# Point mutations in a minibinder against a DUF4365 domain-containing protein

The target is a DUF4365 domain-containing protein from Microbacteriaceae.

Target sequence: MTSSTRLPAAPQLDLSSEKGRYGVTYLDALVTASGYDMSETRPGADLLASDMTVTFPEGAVRIQVKTTSRYALAATNERLTYTAKQHWVDGWSVAMCPVYFVVVVVPDVSDWVEHAIDGTRMVDTAAFWSRVDPTSFSPQNMAVAALRSQRVDAAALLQWQQDLIDGYSA

Starting binder sequence: GGPRPVVLDRRDAAGRPVPLIFVADLDDPADRANIDFLARYLDENPEHVPSILERGRAQVARWLARRR

Predicted starting complex, target first:
Amino acid sequence: MTSSTRLPAAPQLDLSSEKGRYGVTYLDALVTASGYDMSETRPGADLLASDMTVTFPEGAVRIQVKTTSRYALAATNERLTYTAKQHWVDGWSVAMCPVYFVVVVVPDVSDWVEHAIDGTRMVDTAAFWSRVDPTSFSPQNMAVAALRSQRVDAAALLQWQQDLIDGYSA
Amino acid sequence: GGPRPVVLDRRDAAGRPVPLIFVADLDDPADRANIDFLARYLDENPEHVPSILERGRAQVARWLARRR
């Protein structure tokens, strides 16, 4: 309780900015825990979508990150589908490295973090991915999806690293 | 700024000079890092120079087609 001296200022971030930053923070924790670096490639115009770089010893891959509270983790449909923005596709089409679409599923903002006696948890949060095929987009089909069967975890990062290595010998 | 054709001079397995061409954004640190790694990789593995040339040409063709 801080009401006896000076009232705290209201939070500065709106919900959309808060959600986007939280999703990137979640992924950054996973990437860091695997010993790799993640950074913002360019500032995005969409607060819920970020263009990020994951750096391995063999170079870097690009990921487009979308953070959402609208999909349920318990849902059974395989695809977390979005309409790709044209500038995403434009950049993907000329990328010299693998590109992945990543969806971070988060609960409502009040439920993100639990401070338990045995530790602090990022609650009910998971990320899913798919590799982008830039040739699959057309004016009639701008759909891009992450796959629930493809969880972002240590194995996914190894796969991304291997994809990067394979690209040098292809 | 933005992505544009760039050249990386390398030698194939026979030692012949090959001007590799591909699209990169030199203002993007990730693209610069990948070019640097690719350069070192091809010094050690020159047998892959022809396939990288072919891939770069295809990338440039896609980039040119999108500018139409």

All structures and changes in binding described here are computed, and none has been measured.

Mutant 1. Pro3→Tyr changes a binder loop residue that has no consistent contact with the target. The mutation is predicted to be harmless, and the starting design remains the current lead. Tyr3 hydrogen-bonds to target Arg42 and Arg62 and lies against Arg42 and Val94. These contacts bring no clear gain, perhaps because the chain end is flexible.

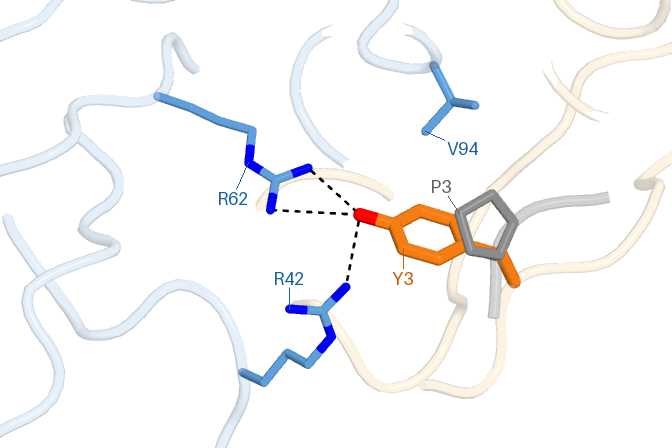
Pro3→Tyr near target Arg42, Arg62 and Val94, with the old side chain gray, the new one orange and target residues blue. Dashes in these pictures mark polar contacts in a single prediction; the text counts only contacts that most of the models share.

Mutant 2. His48→Asn alters a residue in the binder's second helix that rests against target Ser169. The calculation is indifferent, and the lead stands. Asn48 still meets Ser169, suggesting that a smaller polar group can cover this spot.

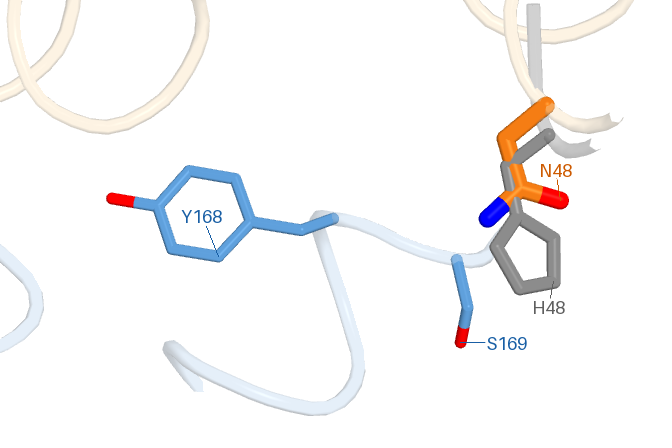
His48→Asn beside target Tyr168 and Ser169.

Mutant 3. Arg66→Gln acts near the end of the second helix, where the arginine touches target Asp90 and Ser93, forming a salt bridge with the former and a hydrogen bond with the latter. The mutation is predicted to be helpful and enters the current lead. Gln66 gives up the salt bridge but stays against Asp90, hydrogen-bonds to its backbone and keeps the bond to Ser93. A shorter, neutral amide may fit this target helix better than a long, charged side chain.

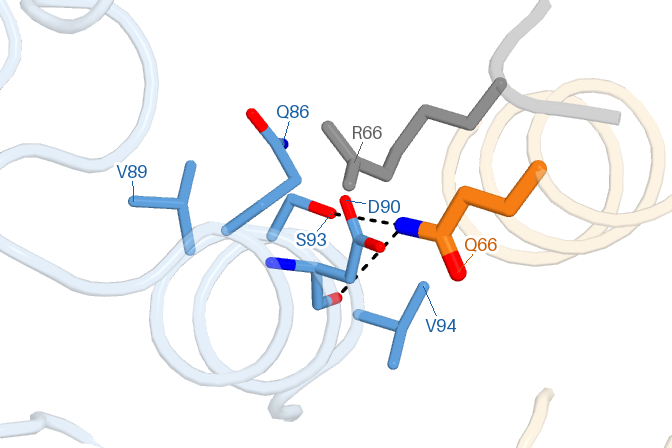
Arg66→Gln with target Asp90, Ser93 and their neighbors.

Mutant 4. Pro3→Tyr is repeated on the Gln66 lead, where the proline only grazes target Arg42. The predicted effect is again neutral, and Pro3 stays. This time the tyrosine merely brushes target Arg62, which suggests that its earlier hydrogen bonds were not a stable feature.

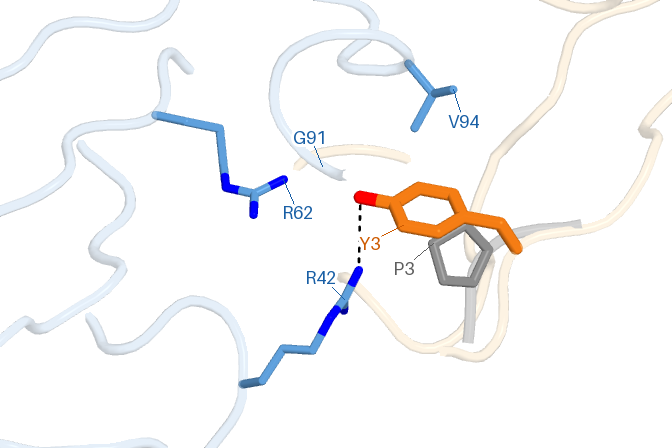
Pro3→Tyr near target Arg42, Arg62, Gly91 and Val94.

Mutant 5. His48→Tyr puts a larger ring in place of the histidine that contacts target Ser169. The calculation strongly disfavors it, and it is dropped. The mutant cannot be placed reliably on the target, so there are no contacts to explain the loss.

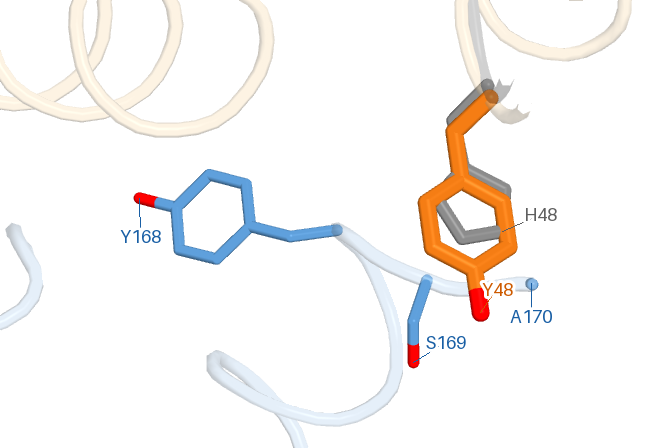
His48→Tyr beside target Tyr168, Ser169 and Ala170.

Mutant 6. Asn34→Met removes an amide in the binder's first helix that lies against target Gly59 and Ala60 and hydrogen-bonds to the Ala60 backbone. The mutation is predicted to be very harmful, and Asn34 is retained. No dependable binding arrangement emerges. Methionine cannot reproduce the amide's hydrogen bond, so a likely cause is the loss of an anchor on the target strand.

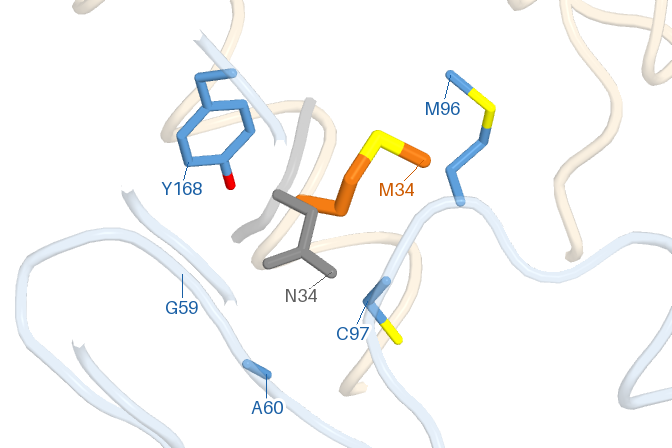
Asn34→Met among target Gly59, Ala60, Met96, Cys97 and Tyr168.

Mutant 7. Tyr41→Leu replaces a first-helix ring that touches target Tyr168 and Ser169. Predicted binding falls sharply, and the lead is unchanged. Leu41 contacts Tyr168 but no longer reaches Ser169. The site probably needs the length and flat face of the tyrosine, which hydrophobicity alone does not supply.

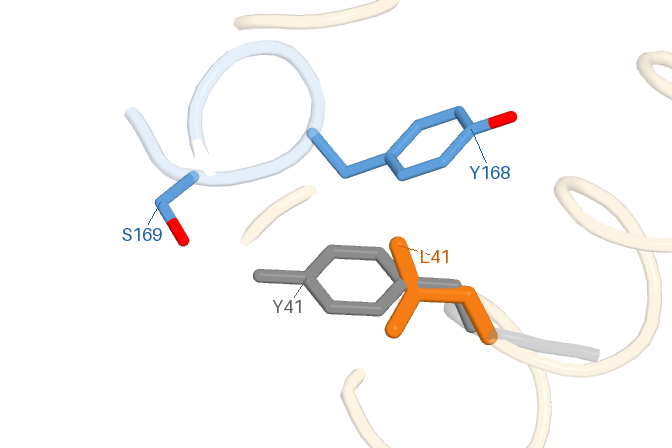
Tyr41→Leu against target Tyr168 and Ser169.

Mutant 8. Val23→Leu enlarges a residue in the binder's second strand that has only glancing contact with target Val94 and Met96. This mutant is disfavored by the calculation and set aside. Leu23 sits more firmly against Val94, so the cost may lie within the binder, where β-branched valine generally suits a strand better.

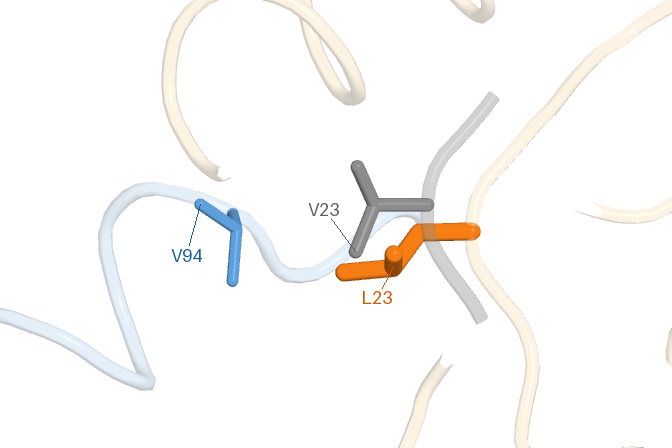
Val23→Leu next to target Val94.

Mutant 9. Arg62→Asn shortens a residue in the binder's second helix that touches target Ser93 and hydrogen-bonds to its backbone. The change is predicted to be harmless but offers no advantage, so the arginine stays. Asn62 preserves the backbone bond, implying that a hydrogen-bond donor suffices without a positive charge.

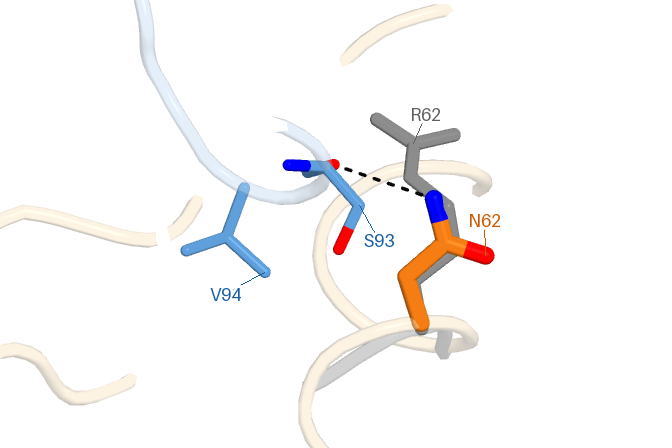
Binder Arg62→Asn beside target Ser93 and Val94.

Mutant 10. Phe37→Tyr adds a hydroxyl to a first-helix ring that contacts target Glu58 and Tyr168. The calculation favors the mutant, which becomes the current lead and carries Gln66 with it. Tyr37 has the same partners as the phenylalanine, so the contacts do not explain the gain. A more polar ring tip may simply be better suited to the surroundings of the acidic Glu58.

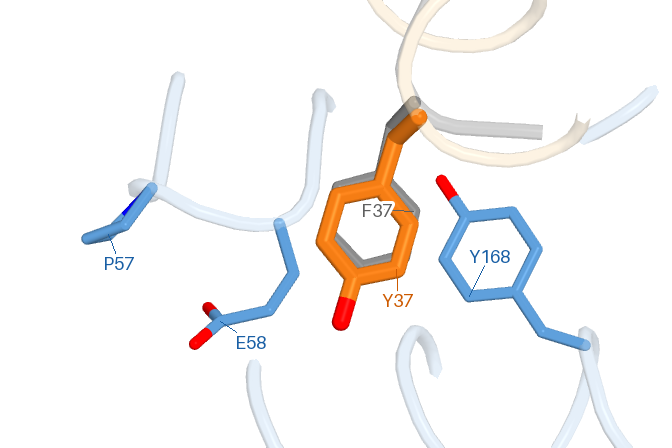
Phe37→Tyr with target Pro57, Glu58 and Tyr168.

Mutant 11. Phe22→Tyr makes the same substitution in the second strand, where the ring only skims target Met96. It is predicted to be harmful and is not kept. Tyr22 makes fuller contact with Met96, and binder Arg62 gains contact with target Ser93, neither of which accounts for the decline. The hydroxyl may be poorly accommodated in nonpolar surroundings.

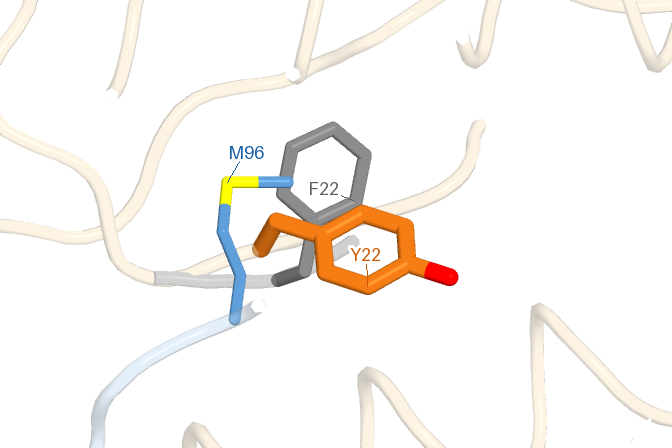
Phe22→Tyr next to target Met96.

Mutant 12. Asp28→Tyr removes a carboxylate in a binder loop that forms a salt bridge with target Arg62. The calculation disfavors the change, and Asp28 remains. Tyr28 lies against target Thr41 and hydrogen-bonds to Thr53, but the salt bridge is gone, as is the one between binder Asp31 and the same arginine. The new contacts apparently do not repay the lost charge pairing.

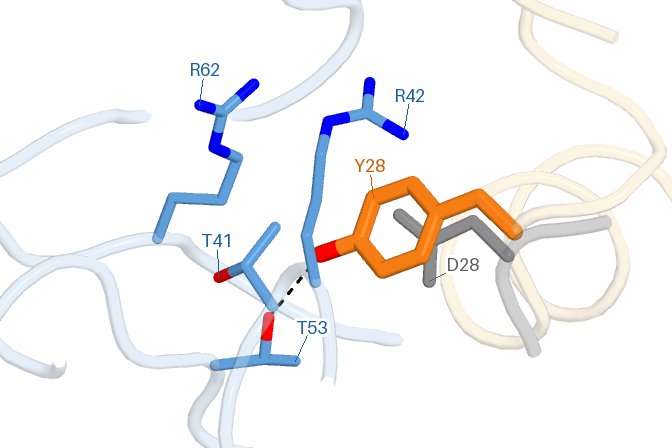
Asp28→Tyr among target Thr41, Arg42, Thr53 and Arg62.

Mutant 13. Gln66→Arg restores the original residue in the Tyr37 lead, replacing the amide that hydrogen-bonds to target Ser93 and the Asp90 backbone. The reversal is predicted to be very harmful, so Gln66 stays. Arginine recovers its salt bridge with Asp90 and bonds to Ser93 but loses the backbone bond. As in mutant 3, the amide's fit seems to be worth more than an exposed ion pair.

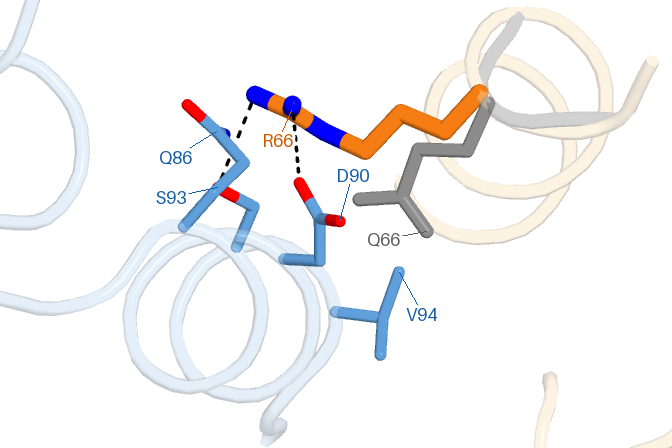
Gln66→Arg with target Gln86, Asp90, Ser93 and Val94.

Mutant 14. Leu38→Phe introduces a ring at a first-helix position that rests against target Tyr168. This mutation is disfavored by the calculation and discarded. Phe38 still contacts Tyr168 and gains no other partner. The rigid ring may be too bulky for a space that leucine already fills.

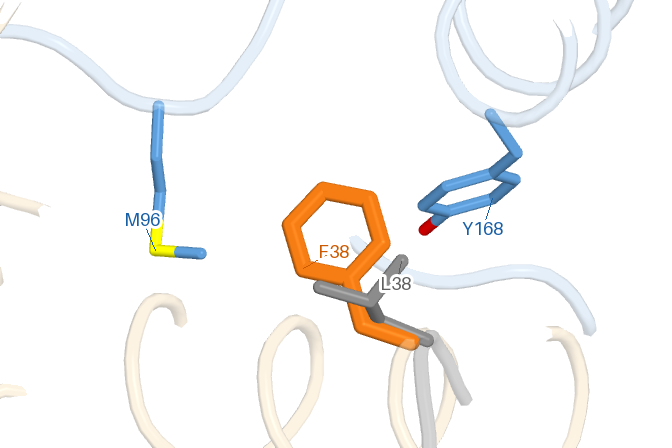
Leu38→Phe near target Met96 and Tyr168.

Mutant 15. Ile52→His changes a second-helix residue that makes only marginal contact with target Gly167 and Tyr168. The mutation is predicted to be very helpful and joins Tyr37 and Gln66 in the current lead. His52 settles against Tyr168 and hydrogen-bonds to its backbone. The imidazole probably succeeds by offering both a flat contact surface and a polar partner for the main chain, which isoleucine cannot do.

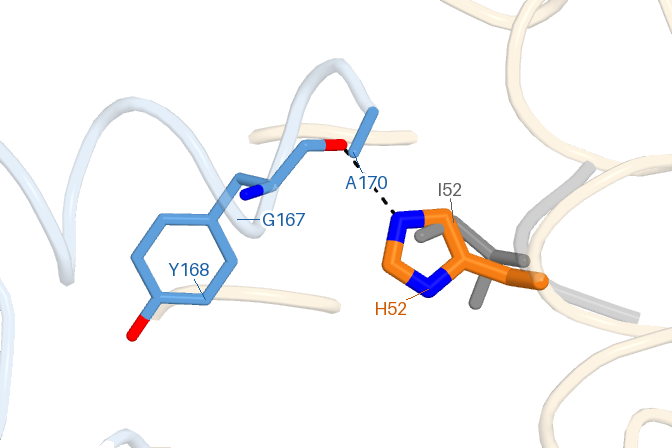
Ile52→His beside target Gly167, Tyr168 and Ala170.

Mutant 16. Leu38→Met exchanges the leucine against target Tyr168 for an unbranched side chain. The calculation finds little difference, and Leu38 is kept. Met38 maintains the Tyr168 contact. Together with mutant 14, this suggests that the site accepts aliphatic side chains of about leucine's size more readily than a ring.

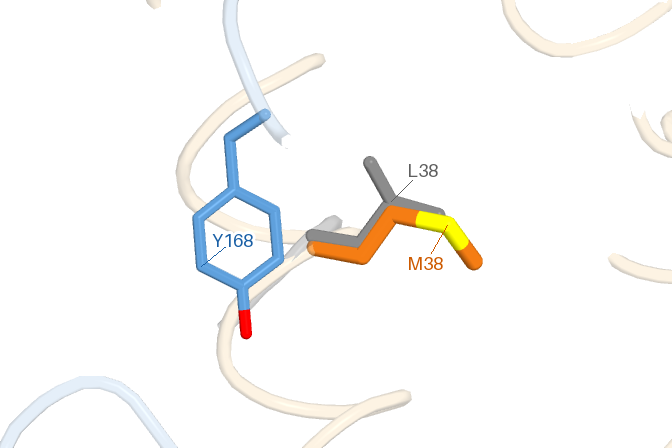
Leu38→Met against target Tyr168.

Mutant 17. Asp31→Ile replaces a first-helix acid that touches target Met96 in the current lead. It is strongly disfavored by the calculation and goes no further. The position of the binder becomes uncertain, so any explanation is tentative. Isoleucine removes a charge that paired with target Arg62 in an earlier lead, and its branching may fit poorly early in the helix.

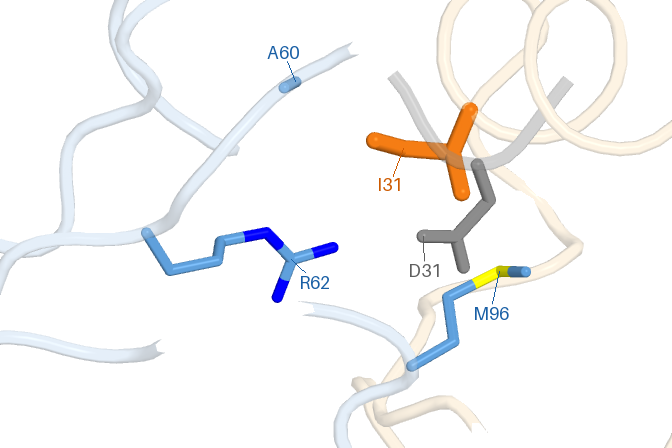
Asp31→Ile, with the mutant laid onto the earlier design's pose, near target Ala60, Arg62 and Met96.

Mutant 18. His48→Trp enlarges a residue that now both touches target Ser169 and hydrogen-bonds to its backbone. The mutation is predicted to be harmless, with no gain to displace the lead. Trp48 loses the bond but extends its contact to Ala170, which may compensate. Size alone therefore seems not to explain the tyrosine result in mutant 5, although that lead lacked Tyr37 and His52.

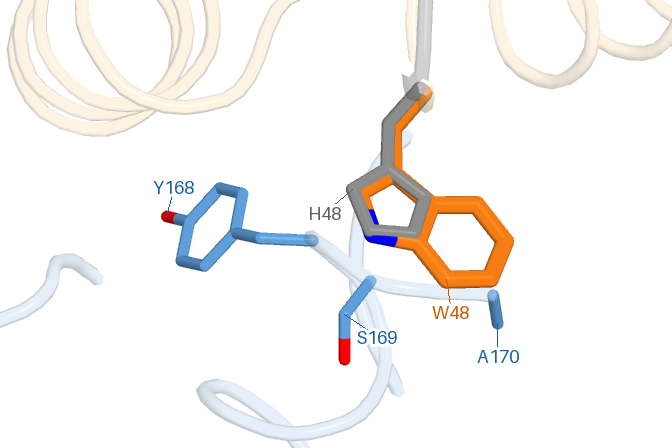
His48→Trp beside target Tyr168, Ser169 and Ala170.

Mutant 19. Asn34→Glu substitutes a longer, charged side chain for the amide that contacts target Gly59, Ala60 and Met96 and bonds to the Ala60 backbone. The predicted effect is very harmful, and Asn34 stays. Glu34 touches Met96 and Cys97 but loses Gly59 and Ala60. Binder Asp31 also loses its contact with Met96, and binder His48 its bond to the Ser169 backbone. As with methionine, losing the short amide probably unseats the binder.

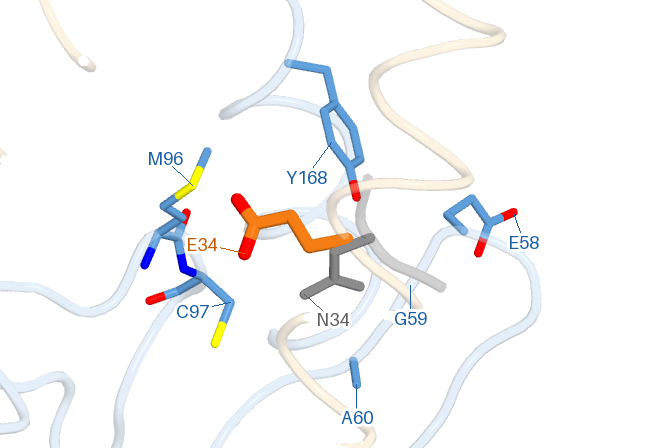
Asn34→Glu among target Glu58, Gly59, Ala60, Met96, Cys97 and Tyr168.

The best design is mutant 15, which carries Phe37→Tyr + Ile52→His + Arg66→Gln. It is predicted to bind far better than the starting design, and its interface is modelled with confidence.

Final binder sequence: GGPRPVVLDRRDAAGRPVPLIFVADLDDPADRANIDYLARYLDENPEHVPSHLERGRAQVARWLAQRR

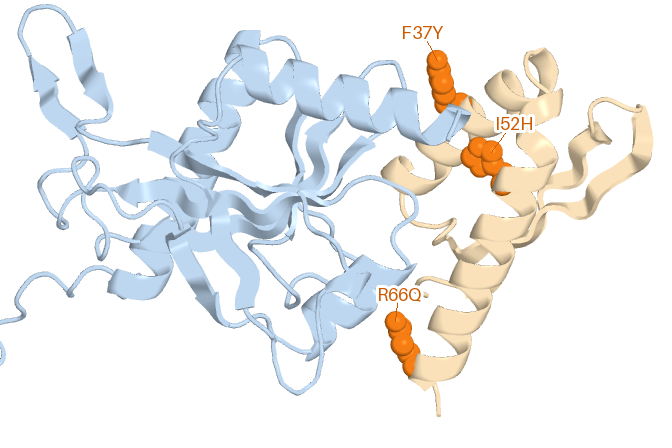
The final complex, with the target pale blue, the binder pale orange and the side chains that differ from the start shown as orange spheres.

Against this target, the predictions favor a binder that surrounds Tyr168 and hydrogen-bonds to exposed backbone. Around target Tyr168, they favor tyrosine at binder positions 37 and 41, leucine or methionine at 38, and histidine at 52. Binder His48, Ser51 and Arg55 add backbone bonds to target Ser169, Ala170 and Gly167, respectively, although position 48 also accepts asparagine or tryptophan. Short, neutral amides are preferred at binder position 34, facing target Ala60, and at 66, facing Asp90 and Ser93. Binder Gln59 and a donor at 62 bond to the backbone of target Val94 and Ser93, while binder Val23 and Ile35 cover target Val94 and Met96.

The calculations argue against replacing Asn34 with methionine or glutamate, shrinking Tyr41 to leucine, or trading the binder's aspartates at 28 and 31 for hydrophobic residues. They also disfavor tyrosine at binder positions 22 and 48, leucine at 23, phenylalanine at 38 and arginine at 66. An added contact or salt bridge does not by itself improve predicted binding.